Target, the UPF0301 protein HKN24_09475 from an Acidimicrobiales bacterium: MGRSYAGDLLVSRPDMVDPNFGGTLTFLLEHGDDGAIGIVLNRPSDLAVRDAFPDWAELTPSPRRIFVGGPVQTNAIIALGRNRPDVVPDARFDLPAGLVSVDLDEQAALARGEGLHEVRIFAGYAGWGAGQLEEEMVNDAWWVVPGFVSDVFSESPEMLWTEVLQRNGGDFRWFAHLPQDPSIN

Starting design, a 67-residue minibinder: WPYDPDPEKNREREERFRREAEAQGGVLVSRLLRIKGGKLYMYLIIPPEEDPEEARRFLERLEERLR

Computed backbone of the complex, before any changes:
């Protein structure tokens, strides 16, 4: 394996019809010889954070919903956070882009006191076995662009796919000219 | 954008986008892409500072990539 794609976004092609990944951005949390783990960033569910994890709703950016992180273990809860900019990074939480893992069993007030600024809560994740992601990349199944922590906490998940493509330039810049029609079926 | 077998729905969507383009002083560039999974409309609202012909060539390249 050459390099890790951890911290990059997998951008679904416009023609992807897979119900789990069509129109999606997947942030890669881990990528190595044993496979990859990612989190779909732009699929909020109907479940409000207030109803499932009420202590954490105030730290959750809009929309304050549980997001569908992928098709694997859909009842597993994964909480990703970002600290305030003045917090010294802790290398023990070696997640890409400065993300931190959040323990929802702790009190939100304590986590805030330790510097946590935002949290986004996901149900499920996306997974690739050994060599699987690399094979899909050779077949041009995904467009790959750099990811940023701000993508994980986007307040406009419905626009995120387009925004990520346009910021990366080249032929992708043309996606900045898509019509403003949020009803995409 | 999904191809609709009702041609009136496709026409209404395109006309709405054309009016949006004209309101900005630009033009609508559209293409029905023939792709592996079927047909897909793509629309680009091209402002006056951009070249619509370059946008058309992009849609042709996109179709080839998605085929």

The site includes a target loop running from Arg13 to Val17, a patch around Asp140 and Trp143, and a stretch from Asp171 to Pro179 containing the aromatic Trp174, Phe175 and His177. The binder meets it mainly with its second strand and second helix. All structures here are computed, so every binding effect is a prediction rather than a measurement. Each variant is compared with its parent, the best design up to that point.

The first replacement is R65E, in the second helix, where arginine lies against target Trp143 and forms a salt bridge with Asp140. Predicted binding is stronger, and this becomes the parent. Glu65 gives up the salt bridge but stays against Trp143 and hydrogen bonds to it. A carboxylate is a good acceptor for an indole NH, which may explain the gain.

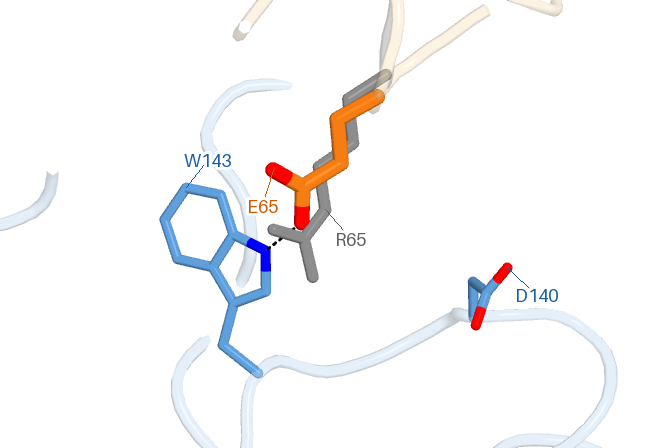
R65E beside target Asp140 and Trp143, with the old side chain gray, the new one orange and target residues blue. These views use one predicted model apiece and draw its polar contacts as dashes; the discussion ignores those that don't recur across predictions.

Next come I35T and Y43H. The loop residue Ile35 touches target Asp15, and Tyr43, in the second strand, rests on target Pro179. The variant is superior by the score, so both replacements are kept. His43 retains the proline contact, while Thr35 hydrogen bonds to Asp15, which also gains contacts with the binder's Gly37 backbone and Leu40. A hydroxyl plausibly suits aspartate better than a hydrocarbon does, though neither replacement is tested alone.

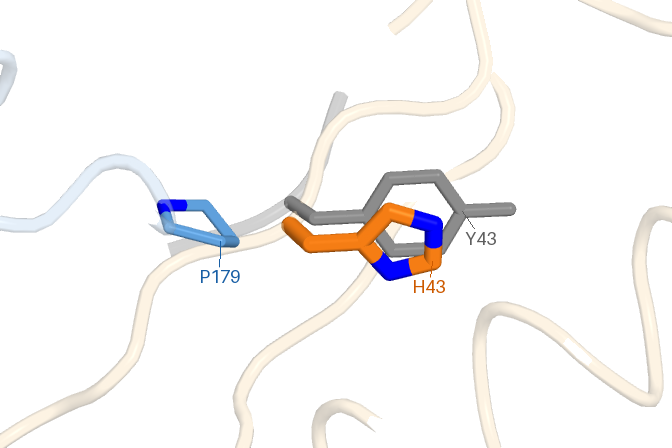
Y43H next to target Pro179.

L40T changes a second-strand leucine that leans on target Pro14 and Asp15. It is computed to be very unfavorable and is dropped. Thr40 reaches Asp15 but no longer Pro14, suggesting that a short, polar side chain cannot cover the proline ring as leucine does.

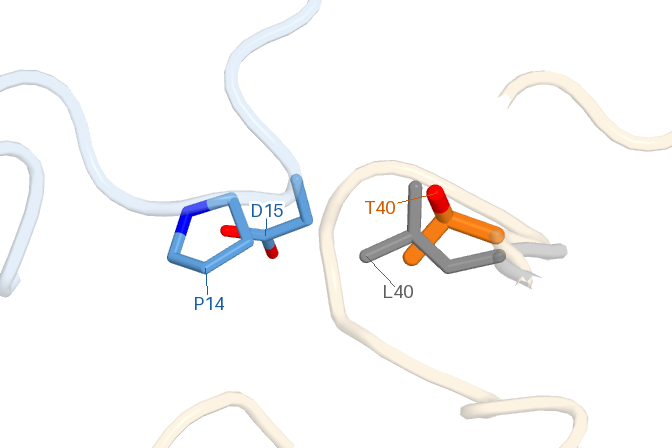
L40T with target Pro14 and Asp15.

P2R and G37N both fall in loops. Pro2 has no steady target contact, and Gly37 hydrogen bonds to target Asp15 through its backbone. By the model, this variant is more likely to bind, and it becomes the parent. Arg2 hydrogen bonds to the target's Met16 backbone, while Asn37 bonds to both the side chain and backbone of Asp15 and touches Val17. Binder Trp1 also settles against target Pro14, and binder Lys36 reaches the target's Asn139 backbone. A fuller grip on the target loop probably helps, but the credit belongs to the pair.

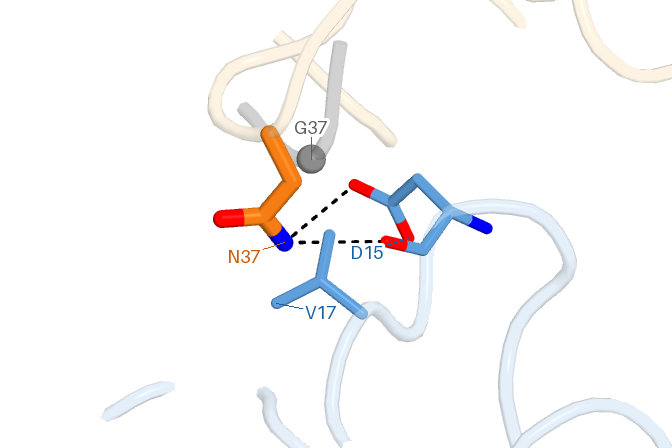
G37N alongside target Asp15 and Val17.

R34E reverses the charge of a first-strand residue with no lasting target contact. It is predicted to be harmless but no help, and the parent stays. Glu34 makes no steady contact either, which probably explains the indifference. The salt bridge from binder Glu54 to target Arg173 disappears without evident cost.

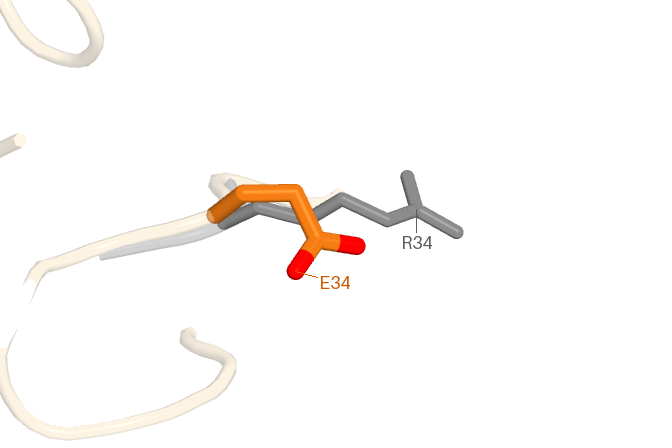
R34E, with no target residue near enough to draw.

L40I is paired with E65F. Leu40 covers target Pro14 and Asp15, while Glu65 hydrogen bonds to target Trp143 and, through its backbone, to Arg13. Predicted binding is weaker, so neither is kept. Ile40 holds the same partners, and Phe65 touches Trp143 without either hydrogen bond. That fits a preference for an acceptor at 65, although isoleucine's different branching could also contribute.

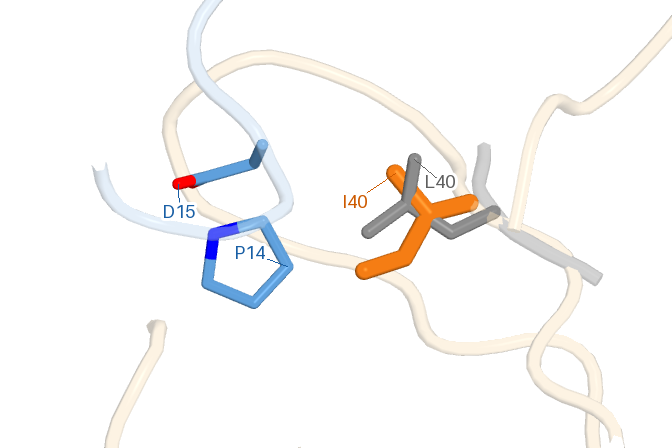
L40I beside target Pro14 and Asp15.

F17L and L44V shrink hydrophobic side chains. Phe17, in the first helix, sits against target Pro179, and Leu44, in the second strand, against target His177 and Leu178. The variant is far inferior by the score and is set aside. Leu17 still meets Pro179, but Val44 misses Leu178, and binder Ile46 loses His177. Looser packing along the strand is a likely cause, though the lost aromatic ring may matter too.

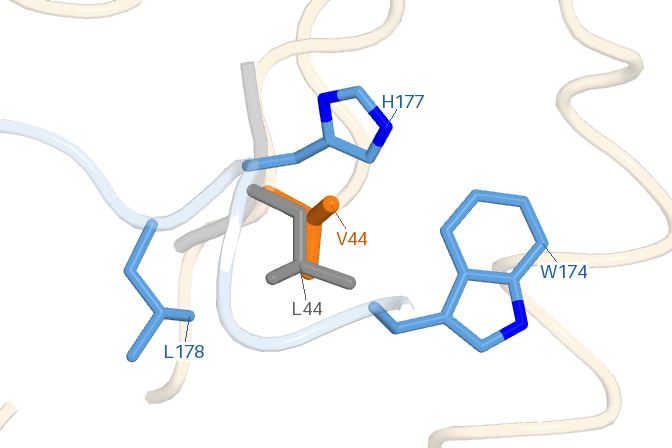
L44V with target Trp174, His177 and Leu178.

L33M alters another first-strand position with no steady target contact. Predicted binding is about the same, and the parent stands. Met33 also stays off the target, so a similarly hydrophobic side chain seems to be tolerated.

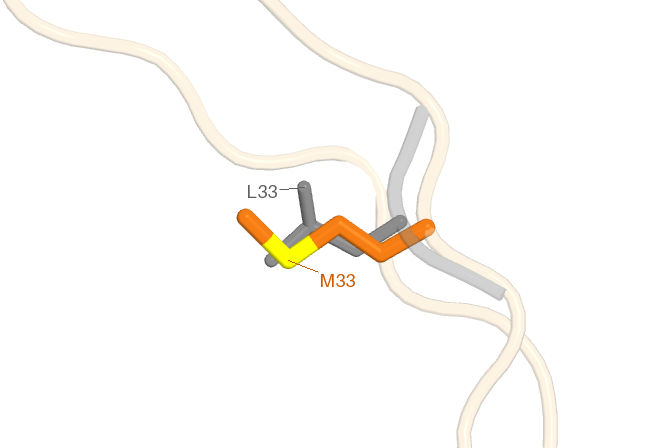
L33M, with no target residue close enough to show.

In the W1R and F58L variant, the terminal Trp1 starts out touching target Pro14, Trp161 and Leu178, with a hydrogen bond to the Pro14 backbone. Phe58, in the second helix, contacts target Asp171, Trp174 and Phe175. The pair is computed to be unfavorable and is discarded. Arg1 touches only target Ile184, and Leu58 falls short of Phe175. Either loss of aromatic surface could account for the result.

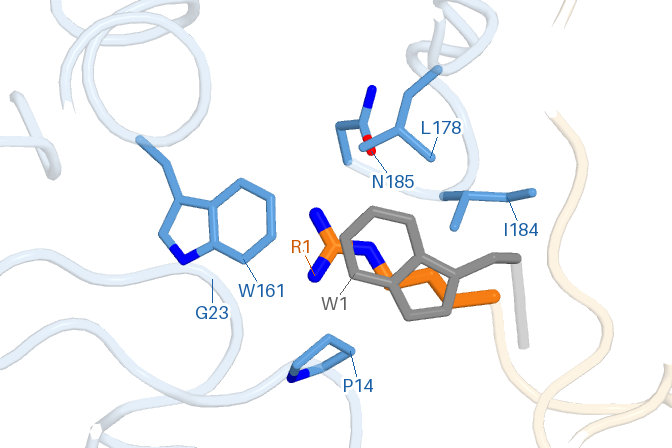
W1R among target residues including Pro14, Trp161, Leu178 and Ile184.

K36R comes with E54Q. Lys36 bonds to the target's Asn139 backbone near the like-charged Arg13, while Glu54 pairs with target Arg173 and lies against Trp174. The score is essentially level, so the parent is retained. Arg36 behaves like the lysine, and Gln54 keeps the tryptophan contact without the salt bridge, again suggesting that this bridge adds little.

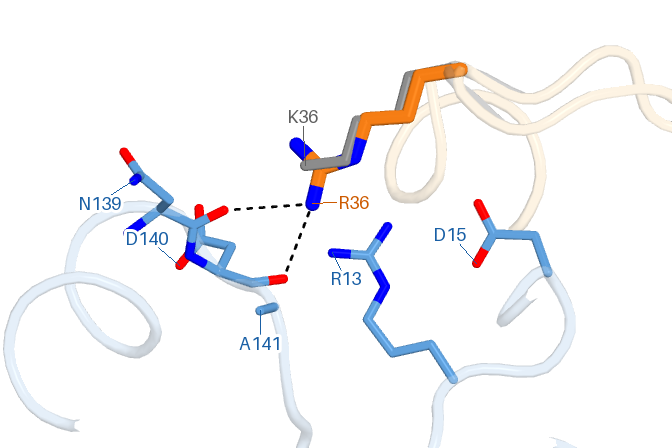
K36R near target Arg13, Asn139 and Asp140.

I46T and L62Y each introduce a hydroxyl. Ile46, in the second strand, nestles against target Trp174 and His177, and Leu62, in the second helix, against target Trp143 and Phe175. The model finds this variant much less likely to bind, and it is dropped. Thr46 only grazes Trp174. Tyr62 keeps leucine's partners and adds Pro14, while binder Trp1 loses Pro14 and Trp161, and the hydrogen bond from Thr35 to target Asp15 breaks. Too little bulk at 46, crowding at 62, or both may be responsible.

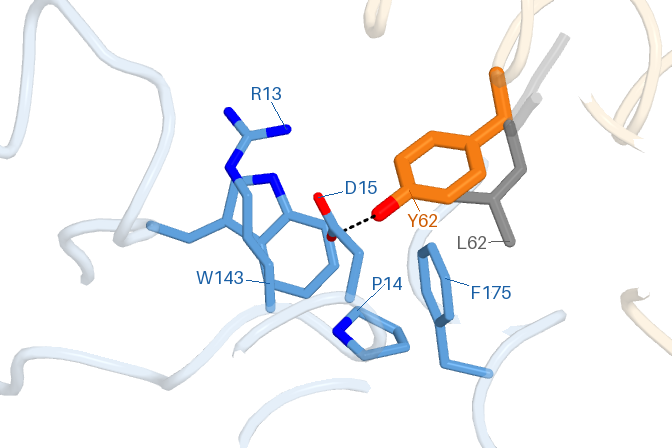
L62Y with target Pro14, Trp143, Phe175 and nearby residues.

F17Y adds a hydroxyl to the ring resting on target Pro179. The predicted effect is neutral, and it is not carried forward. Tyr17 keeps the proline contact and hydrogen bonds to target Asp181. The new bond brings no clear gain, perhaps because it merely replaces bonds to water.

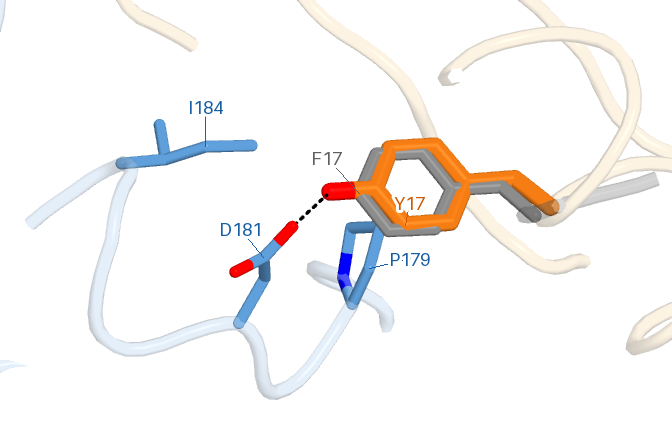
F17Y beside target Pro179, Asp181 and Ile184.

L66E puts a charge near the end of the second helix, where leucine touches target Arg13, Pro14 and Asp15. It is predicted to be very harmful, and leucine stays. Glu66 forms a salt bridge with Arg13 but sits near the negative Asp15 and loses leucine's packing. Binder Glu65 also loses its hydrogen bonds, and Leu62 loses target Phe175. Repulsion and lost nonpolar contact probably outweigh the new bridge.

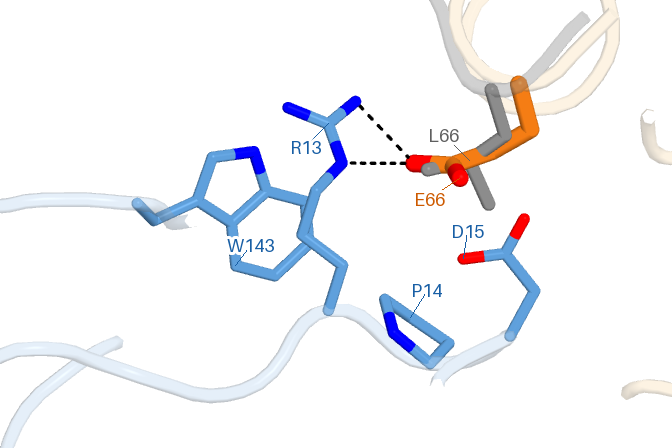
L66E with target Arg13, Pro14, Asp15 and Trp143.

L44A and L66I change the leucine against target His177 and Leu178 and the one against target Arg13, Pro14 and Asp15. Predicted binding is much weaker, and the parent remains. The model cannot place this binder with confidence, so there are no reliable contacts to interpret. A need for bulk at 44 would fit both this and the valine variant, but neither isolates that position.

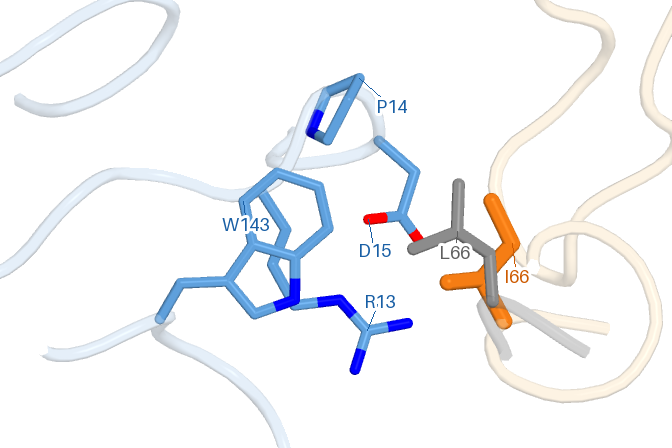
L66I near target Arg13, Pro14, Asp15 and Trp143.

I46F and L66F enlarge Ile46, which meets target Trp174 and His177, and Leu66, which meets target Arg13 through Asp15. By the score the variant is greatly inferior, so it is not kept. Both rings keep those partners, and Phe66 adds target Trp143. However, binder Thr35 loses its hydrogen bond to Asp15, Pro47 leaves His177, and Glu50 trades its Arg173 salt bridge for a hydrogen bond to His177. The extra bulk may be shifting the binder out of its fit.

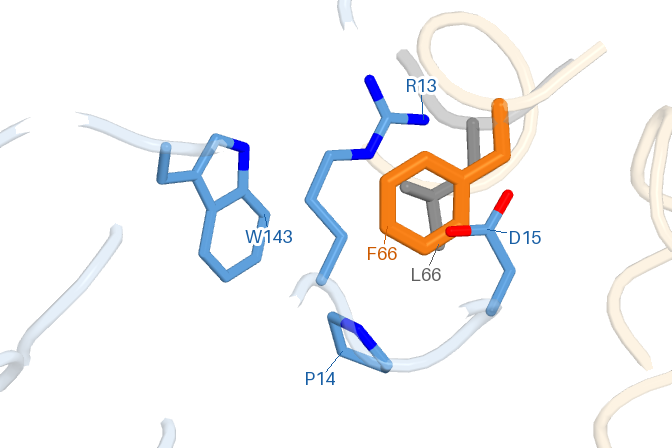
L66F against target Arg13, Pro14, Asp15 and Trp143.

R2K and E50K replace loop residues: Arg2 bonds to the target's Met16 backbone, and Glu50 pairs with target Arg173. The model rates binding about equally likely, leaving the parent in place. Lys2 has no steady contact, Lys50 touches and hydrogen bonds to target His177, and the Glu54 salt bridge is lost as well. The old contacts may be dispensable, or the new ones may compensate.

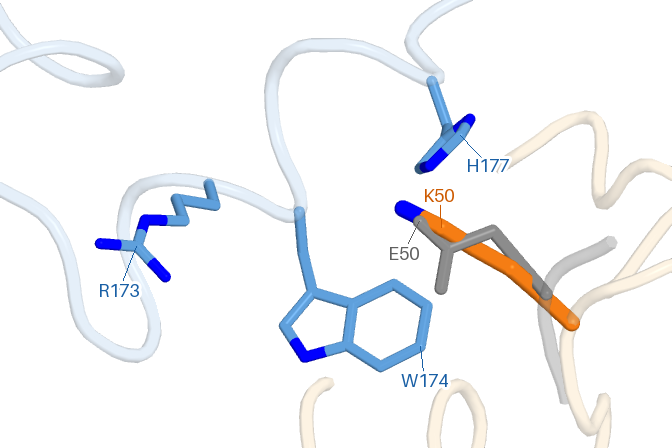
E50K near target Arg173, Trp174 and His177.

The best design overall carries P2R, I35T, G37N, Y43H and R65E. It is far superior to the start by the score, and its interface is modeled with confidence.

Final sequence: WRYDPDPEKNREREERFRREAEAQGGVLVSRLLRTKNGKLYMHLIIPPEEDPEEARRFLERLEEELR

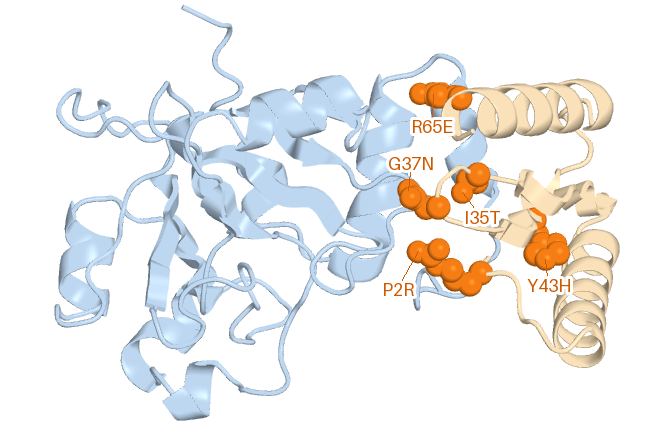
The final complex, with the target pale blue, the binder pale orange and side chains that differ from the start as orange spheres.

The predictions favor a close hydrophobic fit with well-placed hydrogen bonds around it. On the binder, that means leucines at 40 and 66 against target Pro14, Leu44 and Ile46 along target Trp174, His177 and Leu178, and Phe58 and Leu62 against target Phe175. Trp1 covers target Pro14 and Trp161, and either phenylalanine or tyrosine at 17 suits target Pro179. Much of this rests on paired replacements, with the clearest individual evidence at 40 and 66.

Among polar contacts, the model favors neutral donors at 35 and 37 for target Asp15, and glutamate at 65 for target Trp143. The salt bridges to target Arg173 appear negotiable, and binder positions 33 and 34 tolerate the replacements tried. The predictions argue against shrinking the hydrophobic side chains, crowding positions 46, 62 and 66 with larger rings, or placing a negative charge at 66 beside target Asp15.